# Nanobody edits at a helical site on a NIPSNAP domain protein

Glycine and alanine give a binder little side chain to grip, so a surface rich in them poses a problem of close fit. Such a site, mostly helical and interspersed with aromatic and polar residues, was addressed with a nanobody on a NIPSNAP domain-containing protein from a Saprospiraceae bacterium. All structures and binding effects were computational predictions, and none was measured experimentally.

Target sequence: MYIARDTFHIQFGAFKNVLPGLRAAISQNLFPAAGTKILTDFTGESYRIIIEMQFNTLAEYENMLVNGMKDPAWQAWYEGFKPHVKSSNRELLKLIEM

Starting nanobody: QVQLQESGGGLVQAGGSLRLSCAASGNSISRWVVGWYRQAPGKEREFVAGILEDYLMYADSVKGRFTISRDNAKNTVYLQMNSLKPEDTAVYYCAAFDTRGGLSYWGQGTQVTVSS

The predicted pose of the binder on its target:
């Protein structure tokens, strides 16, 4: 099990612009990966949106990267999201079963 | 099943305006992702503008010049195109996506030609 964590650093004052779009994206299942979670700072840096997605295999993750960006519905959503993003980073983590 | 019909394309001088309409029949698209895409000769289809409920989406190349809107009573989505440039010349397609059902519907396209 793998966790892809995308951390987006949102432009100052832009949370009100991105949150409605994120709610809409989730409601329309635009993040089809299992266990998708959207997080923000409770404390810490501020102005972060963190999207975590789960994948059973690395092949599933690669398929999401390659084919997900070609999905017209996802592309439409992303074009509304990206202008509010100052920078981003991505981590691929392996889930340790406890 | 949904059918989409675009209208409002044509020939216009650079700096001019056009308004495209995408009328849907067969089912309401008010809760779907609805978008405009365009394809110029020899190029891949590219996203232009979209609407999802109250969330509006624009490609960088059209931001500030194009405005998408929706009239749910008429089951219609509009694209107001202002300050048109020759680079905006393309066939414009309306698409609606029922992403929960994995279904996509595309119109036939309408030609927009912007002369210099």
């Amino acid at each position: 099990m793998y966790i892809a964590r995308d951390t987006f650093h949102i432009q100052f004052g832009a949370f009100k612009n991105v949150l409605p779009g994120l709610r809409a994206a989730i409601s329309q299942n635009l993040f089809p990966a299992a266990g998708t979670k959207i997080l923000t700072d409770f404390t810490g840096e501020s102005y972060r949106i963190i999207i975590e997605m789960q994948f059973n295999t690395l092949a599933e993750y690669e398929n999401m990267l390659v084919n997900g960006m070609k999905d017209p519905a996802w592309q439409a959503w992303y074009e509304g999201f990206k202008p509010h993003v100052k920078s981003s980073n991505r981590e691929l983590l392996k889930l340790i079963e406890m | 099943q949904v059918q989409l019909q675009e209208s409002g394309g044509g020939l216009v001088q650079a700096g001019g305006s056009l308004r495209l309409s995408c009328a849907a029949s067969g089912n309401s698209i008010s809760r779907w992702v609805v978008g405009w895409y365009r394809q110029a000769p020899g190029k891949e289809r590219e996203f232009v503008a979209g609407i999802l409920e109250d969330y509006l989406m624009y490609a960088d190349s059209v931001k500030g010049r194009f405005t998408i809107s929706r009239d749910n009573a008429k089951n219609t989505v509009y694209l107001q195109m202002n300050s048109l440039k020759p680079e905006d010349t393309a066939v414009y397609y309306c698409a609606a996506f029922d992403t929960r059902g994995g279904l996509s519907y595309w119109g036939q396209g309408t030609q927009v030609t912007v002369s210099s």

Numbering ran sequentially along each chain, without an antibody scheme. Each variant was made from, and compared with, the best design so far, called the parent.

## CDR3 at target Gln28 and CDR2 at target Trp77

The threonine 99 to glycine variant was predicted to bind more avidly than the starting design, and became the parent. Binder Thr99 had hydrogen-bonded to target Gln28 and lain against Gln28 and Leu30. Glycine gave up that packing and bonded to Gln28 through its own backbone, an arrangement that may have suited the loop better.

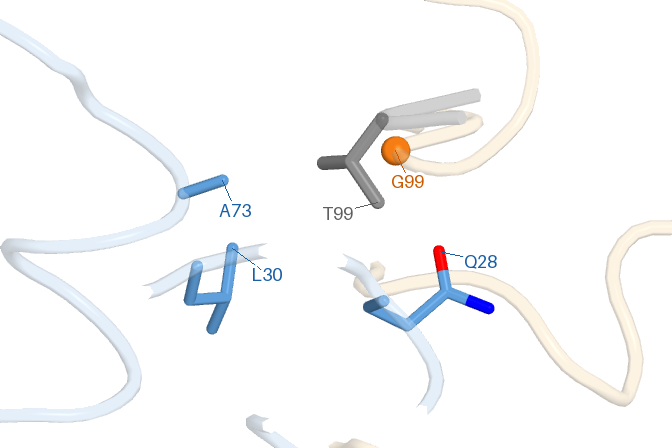
Threonine 99 to glycine near target Gln28, Leu30 and Ala73, with the old side chain gray, the new one orange and target residues blue. Here and below, any dashes link polar atoms that lie close in one sampled model; the text goes by what most predictions agree on, which may be fewer bonds.

When tyrosine 55 to tryptophan was introduced, predicted binding held steady, and the parent was retained. The larger ring still covered target Gly21, Trp77 and Gly80, added Pro20 and Phe81, and exchanged hydrogen bonds to the Gly80 and Phe81 backbone for one to that of Asn17. Binder Glu53 gained a bond to target Ser27, but binder Tyr37 and Phe47 lost contacts, perhaps offsetting the gains.

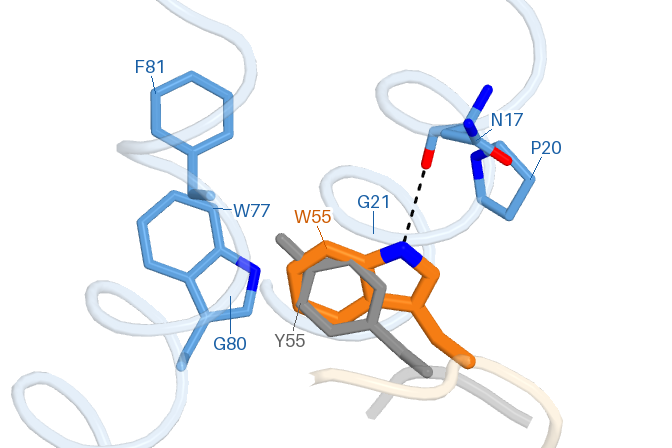
Tyrosine 55 to tryptophan among target Asn17, Pro20, Gly21, Trp77, Gly80 and Phe81.

Computed affinity following glycine 101 to lysine was essentially unchanged, and the edit was set aside. Neither residue made lasting contact with the target.

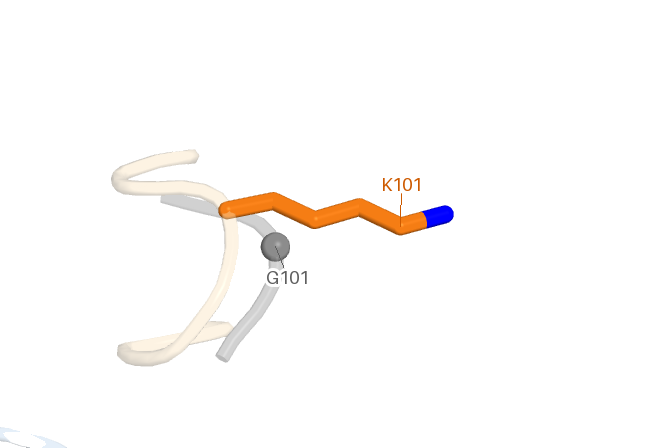
Glycine 101 to lysine, with no target residue near enough to draw.

## The three loops around target Ala24 and Gln28

With valine 33 to leucine, leucine 52 to lysine, tyrosine 55 to arginine and glycine 99 to isoleucine together, the complex was predicted to be far looser. No reliable binding geometry emerged. Placing positive charges on the nonpolar patch around target Ala24 and Trp77 was a plausible cause, although no edit was isolated.

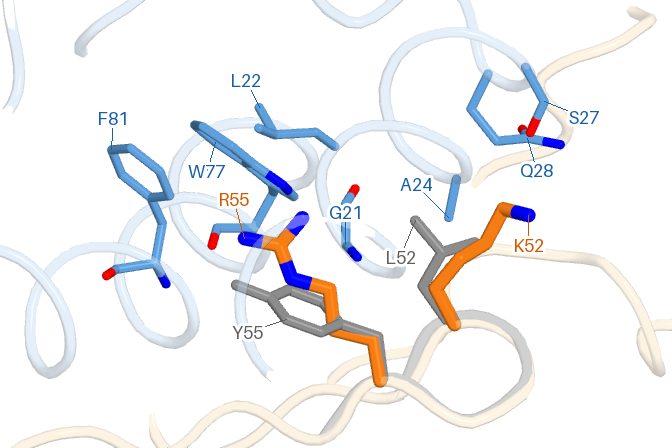
Tyrosine 55 to arginine and leucine 52 to lysine, overlaid on the parent's pose near target Gly21, Ala24, Gln28 and Trp77.

For valine 33 to leucine alone, the prediction was a large gain of affinity, and this variant became the parent. Valine had rested on target Ala73, whereas leucine reached Gln28 and Ala76, probably filling the space between them better. Binder Tyr55 also gained contact with target Ala24 and moved a hydrogen bond from the Gly80 backbone to that of Trp77, while binder Arg31 lost its bond to Gln28.

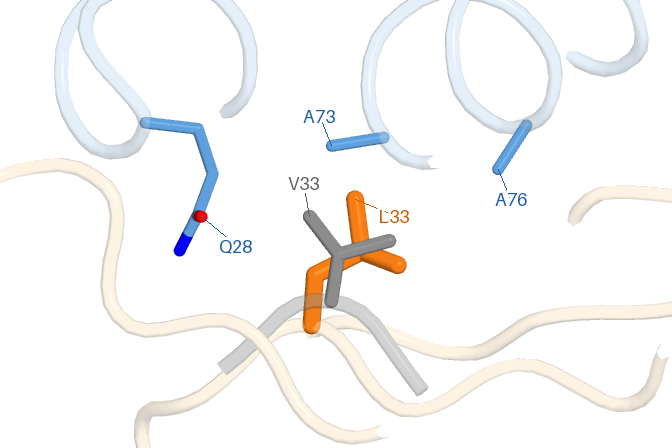
Valine 33 to leucine beside target Gln28, Ala73 and Ala76.

The next edit, glycine 99 to tyrosine, had no net predicted effect and was not kept. Tyrosine preserved the backbone bond to target Gln28, lay against Leu30, Asp71 and Ala73, and hydrogen-bonded to Asp71. A large residue could evidently fit here, but its extra contacts brought no advantage.

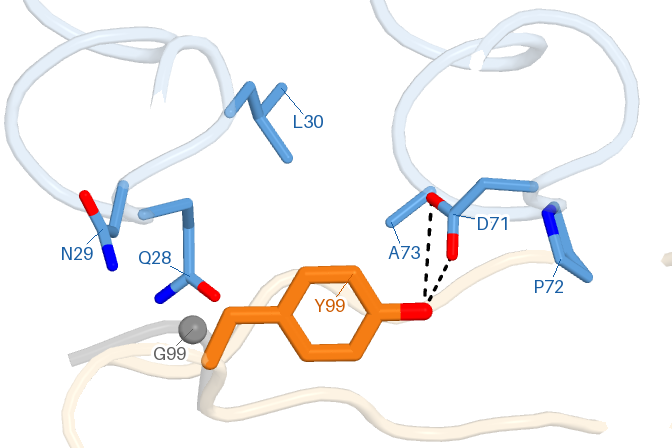
Glycine 99 to tyrosine near target Gln28, Leu30, Asp71 and Ala73.

A variant combining leucine 52 to valine, aspartate 54 to valine, alanine 59 to histidine and aspartate 98 to tyrosine was expected to bind less avidly than the parent. The shorter Val52 retained target Gln28 but lost Ala24, and binder Leu33 lost Gln28. The other edited positions had little target contact before or after. Thinner nonpolar packing may have contributed, though the edits could not be separated.

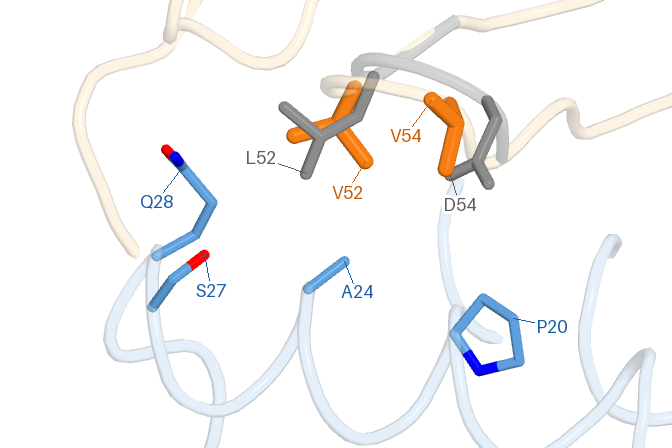
Leucine 52 to valine and aspartate 54 to valine near target Pro20, Ala24, Ser27 and Gln28.

When aspartate 98 to proline was introduced, predicted binding declined. Both residues only grazed target Gln28, but the nanobody shifted. Binder Leu33 lost Gln28 and Tyr55 lost Ala24, while binder Arg100 met target Leu30 and Pro32. Proline's constrained backbone may have reshaped CDR3 and moved the other loops on the target.

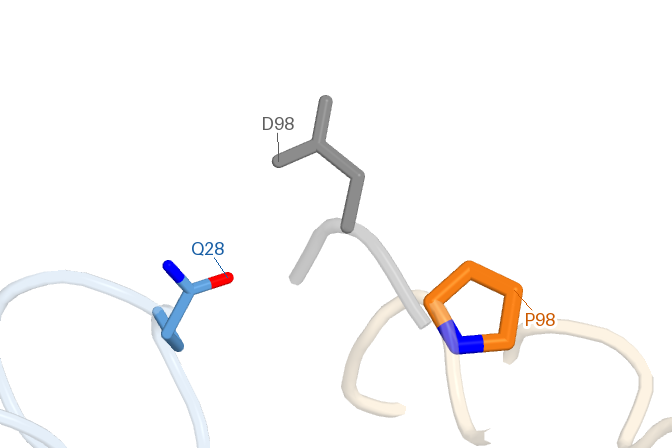
Aspartate 98 to proline beside target Gln28.

Computed affinity following leucine 52 to arginine was much lower. Leucine had rested against target Ala24 and Gln28, whereas the arginine variant could not be placed with confidence. A long, charged side chain probably fitted poorly over the alanine methyl group, consistent with the earlier variant containing Lys52.

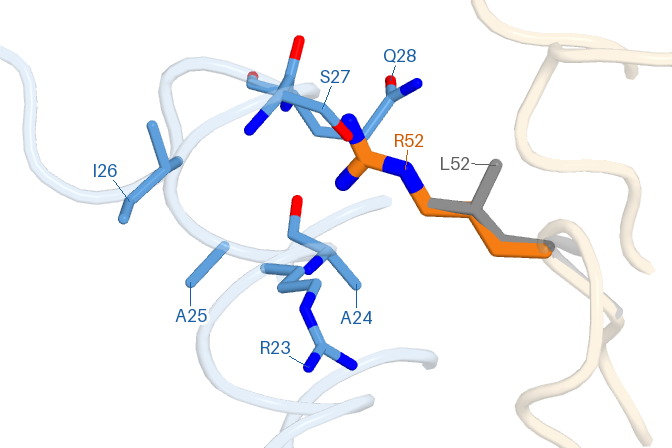
Leucine 52 to arginine, overlaid on the parent's pose near target Arg23, Ala24, Ser27 and Gln28.

## The CDR2 margin and the Pro72–Ala73 patch of the target

The complex bearing aspartate 54 to tyrosine, methionine 57 to isoleucine, alanine 59 to histidine and phenylalanine 97 to tyrosine was predicted to be much looser, and its geometry was uncertain. In the parent, Met57 covered target Ala76, Trp77 and Gly80, and Phe97 covered Pro72 and Ala73. Branching at the first position or a hydroxyl at the second could have disturbed these fits, but neither was tested alone.

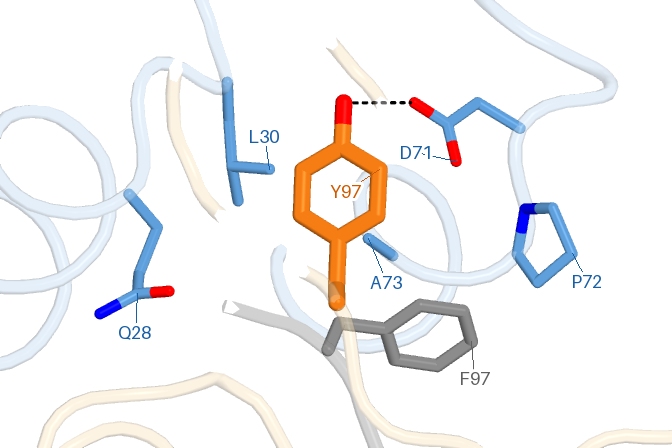
Phenylalanine 97 to tyrosine near target Gln28, Leu30, Asp71, Pro72 and Ala73.

For aspartate 54 to alanine, the prediction was no appreciable change in affinity, and the parent stood. Aspartate had only brushed target Pro20 and alanine made no persistent contact, suggesting that the carboxylate contributed little.

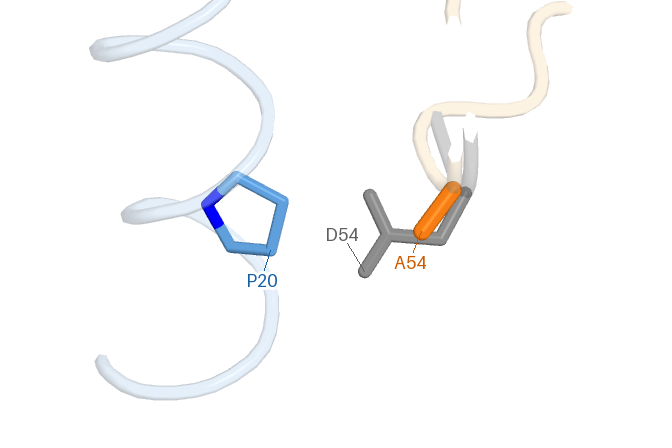
Aspartate 54 to alanine near target Pro20.

The binder was next changed by arginine 31 to glutamine, aspartate 54 to asparagine, tyrosine 58 to arginine and glycine 99 to valine, which together impaired predicted binding. The first three positions remained peripheral. Val99 lacked glycine's backbone bond to target Gln28, and binder Tyr55 lost Ala24 and its bond to Trp77, though it regained one to Gly80. Either loss might have mattered.

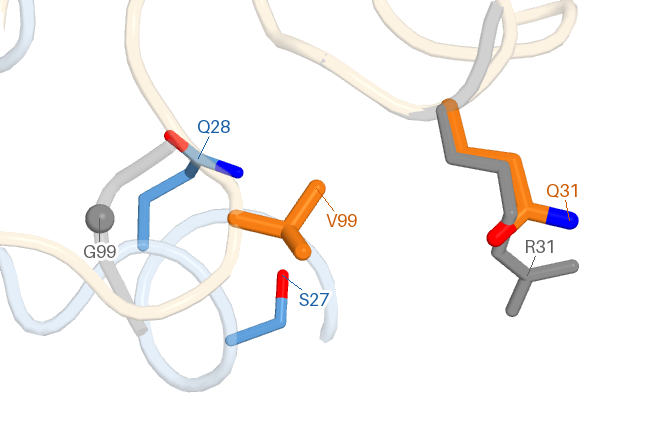
Glycine 99 to valine and arginine 31 to glutamine near target Ser27 and Gln28, with the parent overlaid on the new pose.

The phenylalanine 97 to threonine variant was expected to bind far less avidly. The aromatic ring had covered target Pro72 and Ala73, while the small, polar threonine scarcely reached Gln28 and Ala73. That nonpolar patch was probably left poorly covered.

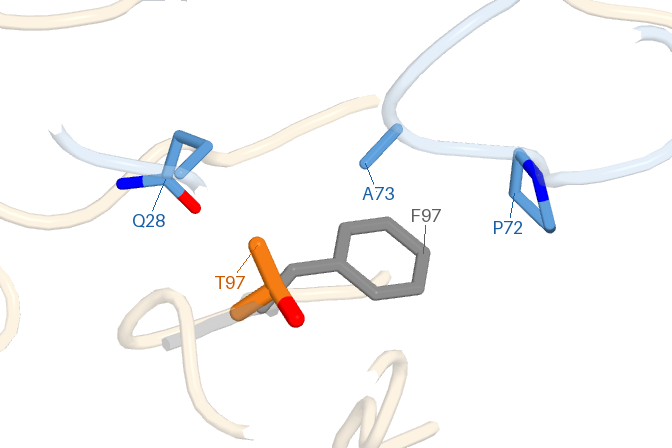
Phenylalanine 97 to threonine beside target Gln28, Pro72 and Ala73.

When phenylalanine 97 to valine was introduced, predicted binding also declined sharply. Valine held target Ala73 but missed Pro72, and binder Tyr55 lost Ala24. Nonpolar character alone therefore seemed insufficient, since both smaller residues forfeited the contact with proline, a favorable partner for aromatic rings.

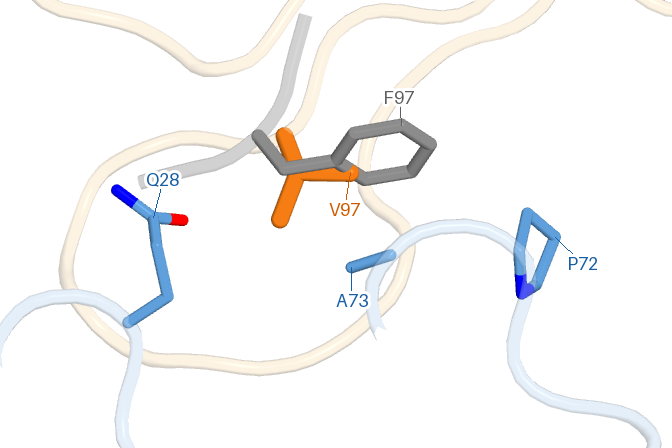
Phenylalanine 97 to valine beside target Gln28, Pro72 and Ala73.

## Position 55 and the edges of CDR1 and CDR3

Computed affinity following isoleucine 29 to leucine, arginine 31 to threonine, tyrosine 55 to tryptophan and glycine 101 to lysine was higher, and all four edits passed into the new parent. Only Trp55 made substantial contact, covering target Pro20, Gly21, Ala24, Trp77 and Gly80 as tyrosine had, but without its hydrogen bonds. Binder Leu52 lost Gln28. These contacts did not explain the gain, and Trp55 and Lys101 had each been neutral in an earlier parent, so no single edit could be credited.

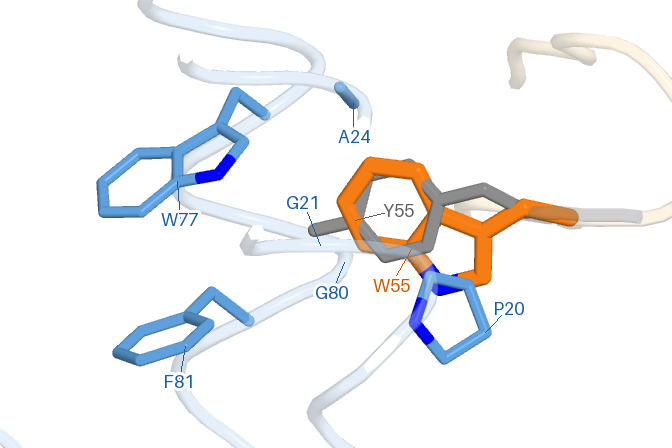
Tyrosine 55 to tryptophan among target Pro20, Gly21, Ala24, Trp77, Gly80 and Phe81.

The complex bearing aspartate 98 to glutamate was predicted to be about as tight as the parent's, and the edit was dropped. Either acid made only glancing contact with target Gln28. Binder Phe97 gained a backbone hydrogen bond to Gln28 without evident benefit.

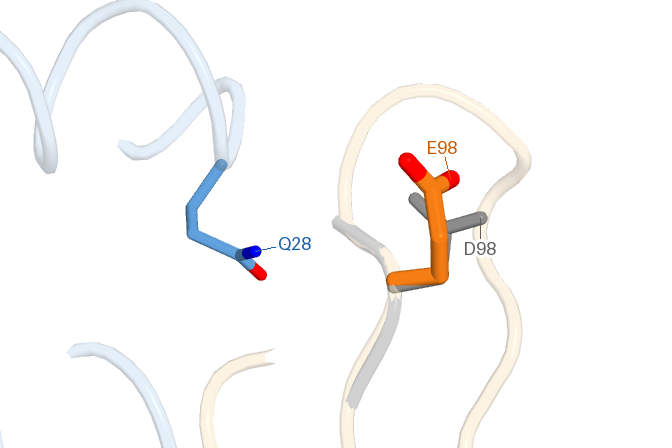
Aspartate 98 to glutamate beside target Gln28.

For serine 104 to glutamate, the prediction was again no real change in affinity, leaving the parent in place. Serine had made no stable contact, and glutamate brought a negative charge near target Asp71. Any repulsion was apparently mild, perhaps screened by solvent.

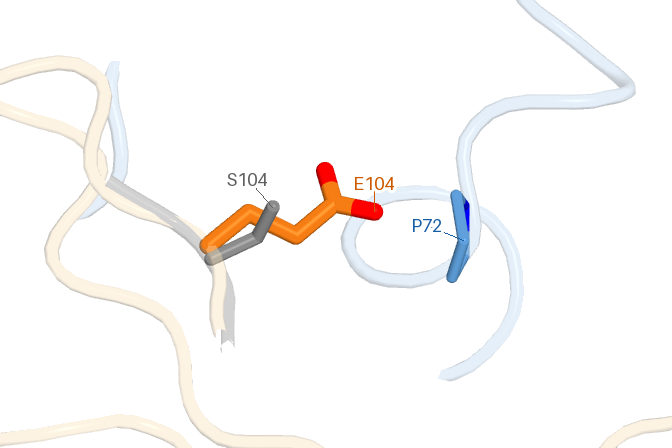
Serine 104 to glutamate near target Pro72.

The edit glycine 99 to leucine impaired predicted binding and was not adopted. Leucine lay against target Gln28 and Leu30 but lost the backbone bond to Gln28. Binder Thr31 gained such a bond, while Leu33 lost Gln28 and Trp55 lost Ala24. Since tyrosine had been tolerated, backbone geometry was a likelier explanation than size alone.

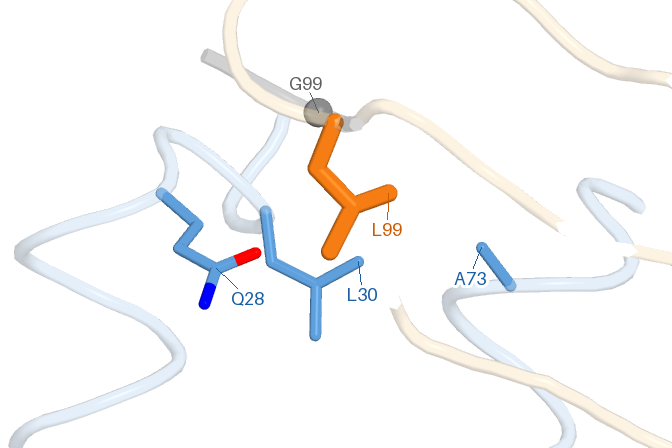
Glycine 99 to leucine near target Gln28, Leu30 and Ala73.

## The complete interface

The best design carried Leu29, Thr31, Leu33, Trp55, Gly99 and Lys101. It was predicted to bind far better than the starting nanobody, with a confidently modelled interface.

Final nanobody: QVQLQESGGGLVQAGGSLRLSCAASGNSLSTWLVGWYRQAPGKEREFVAGILEDWLMYADSVKGRFTISRDNAKNTVYLQMNSLKPEDTAVYYCAAFDGRKGLSYWGQGTQVTVSS

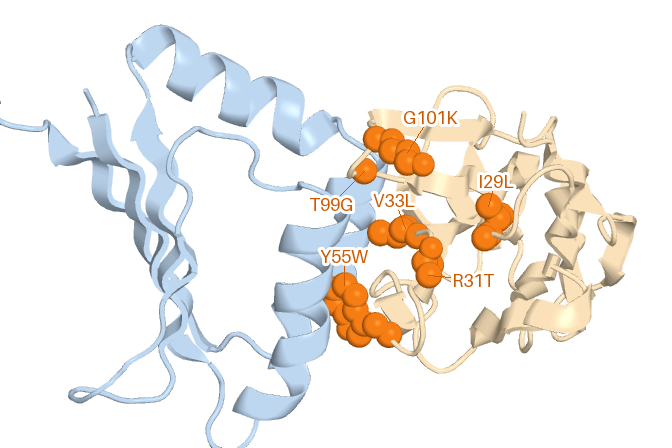
The final complex, with the target pale blue, the binder pale orange and side chains that differ from the start as orange spheres.

The predictions favored nonpolar side chains long or broad enough to cover the target's small residues. These were leucine at binder position 33 against target Gln28 and Ala76, leucine at 52 on Ala24, tryptophan or tyrosine at 55 across Pro20, Gly21, Ala24, Trp77 and Gly80, and phenylalanine at 97 over Pro72 and Ala73. At position 99 they favored residues that kept the backbone bond to Gln28, namely glycine or, with no further gain, tyrosine.

Binder Met57 covered target Ala76 and Gly80. In the framework, Tyr37 and Trp106 met target Pro72, Phe47 met Ala76 and Glu79, and Asp60 paired with Lys82 despite lying near Glu79. None of these was edited in isolation.

Binder positions 54, 101 and 104 tolerated the single edits tried. The predictions argued against arginine at 52, small side chains at 97, proline at 98 and leucine at 99, and against assuming that added contacts mean tighter binding.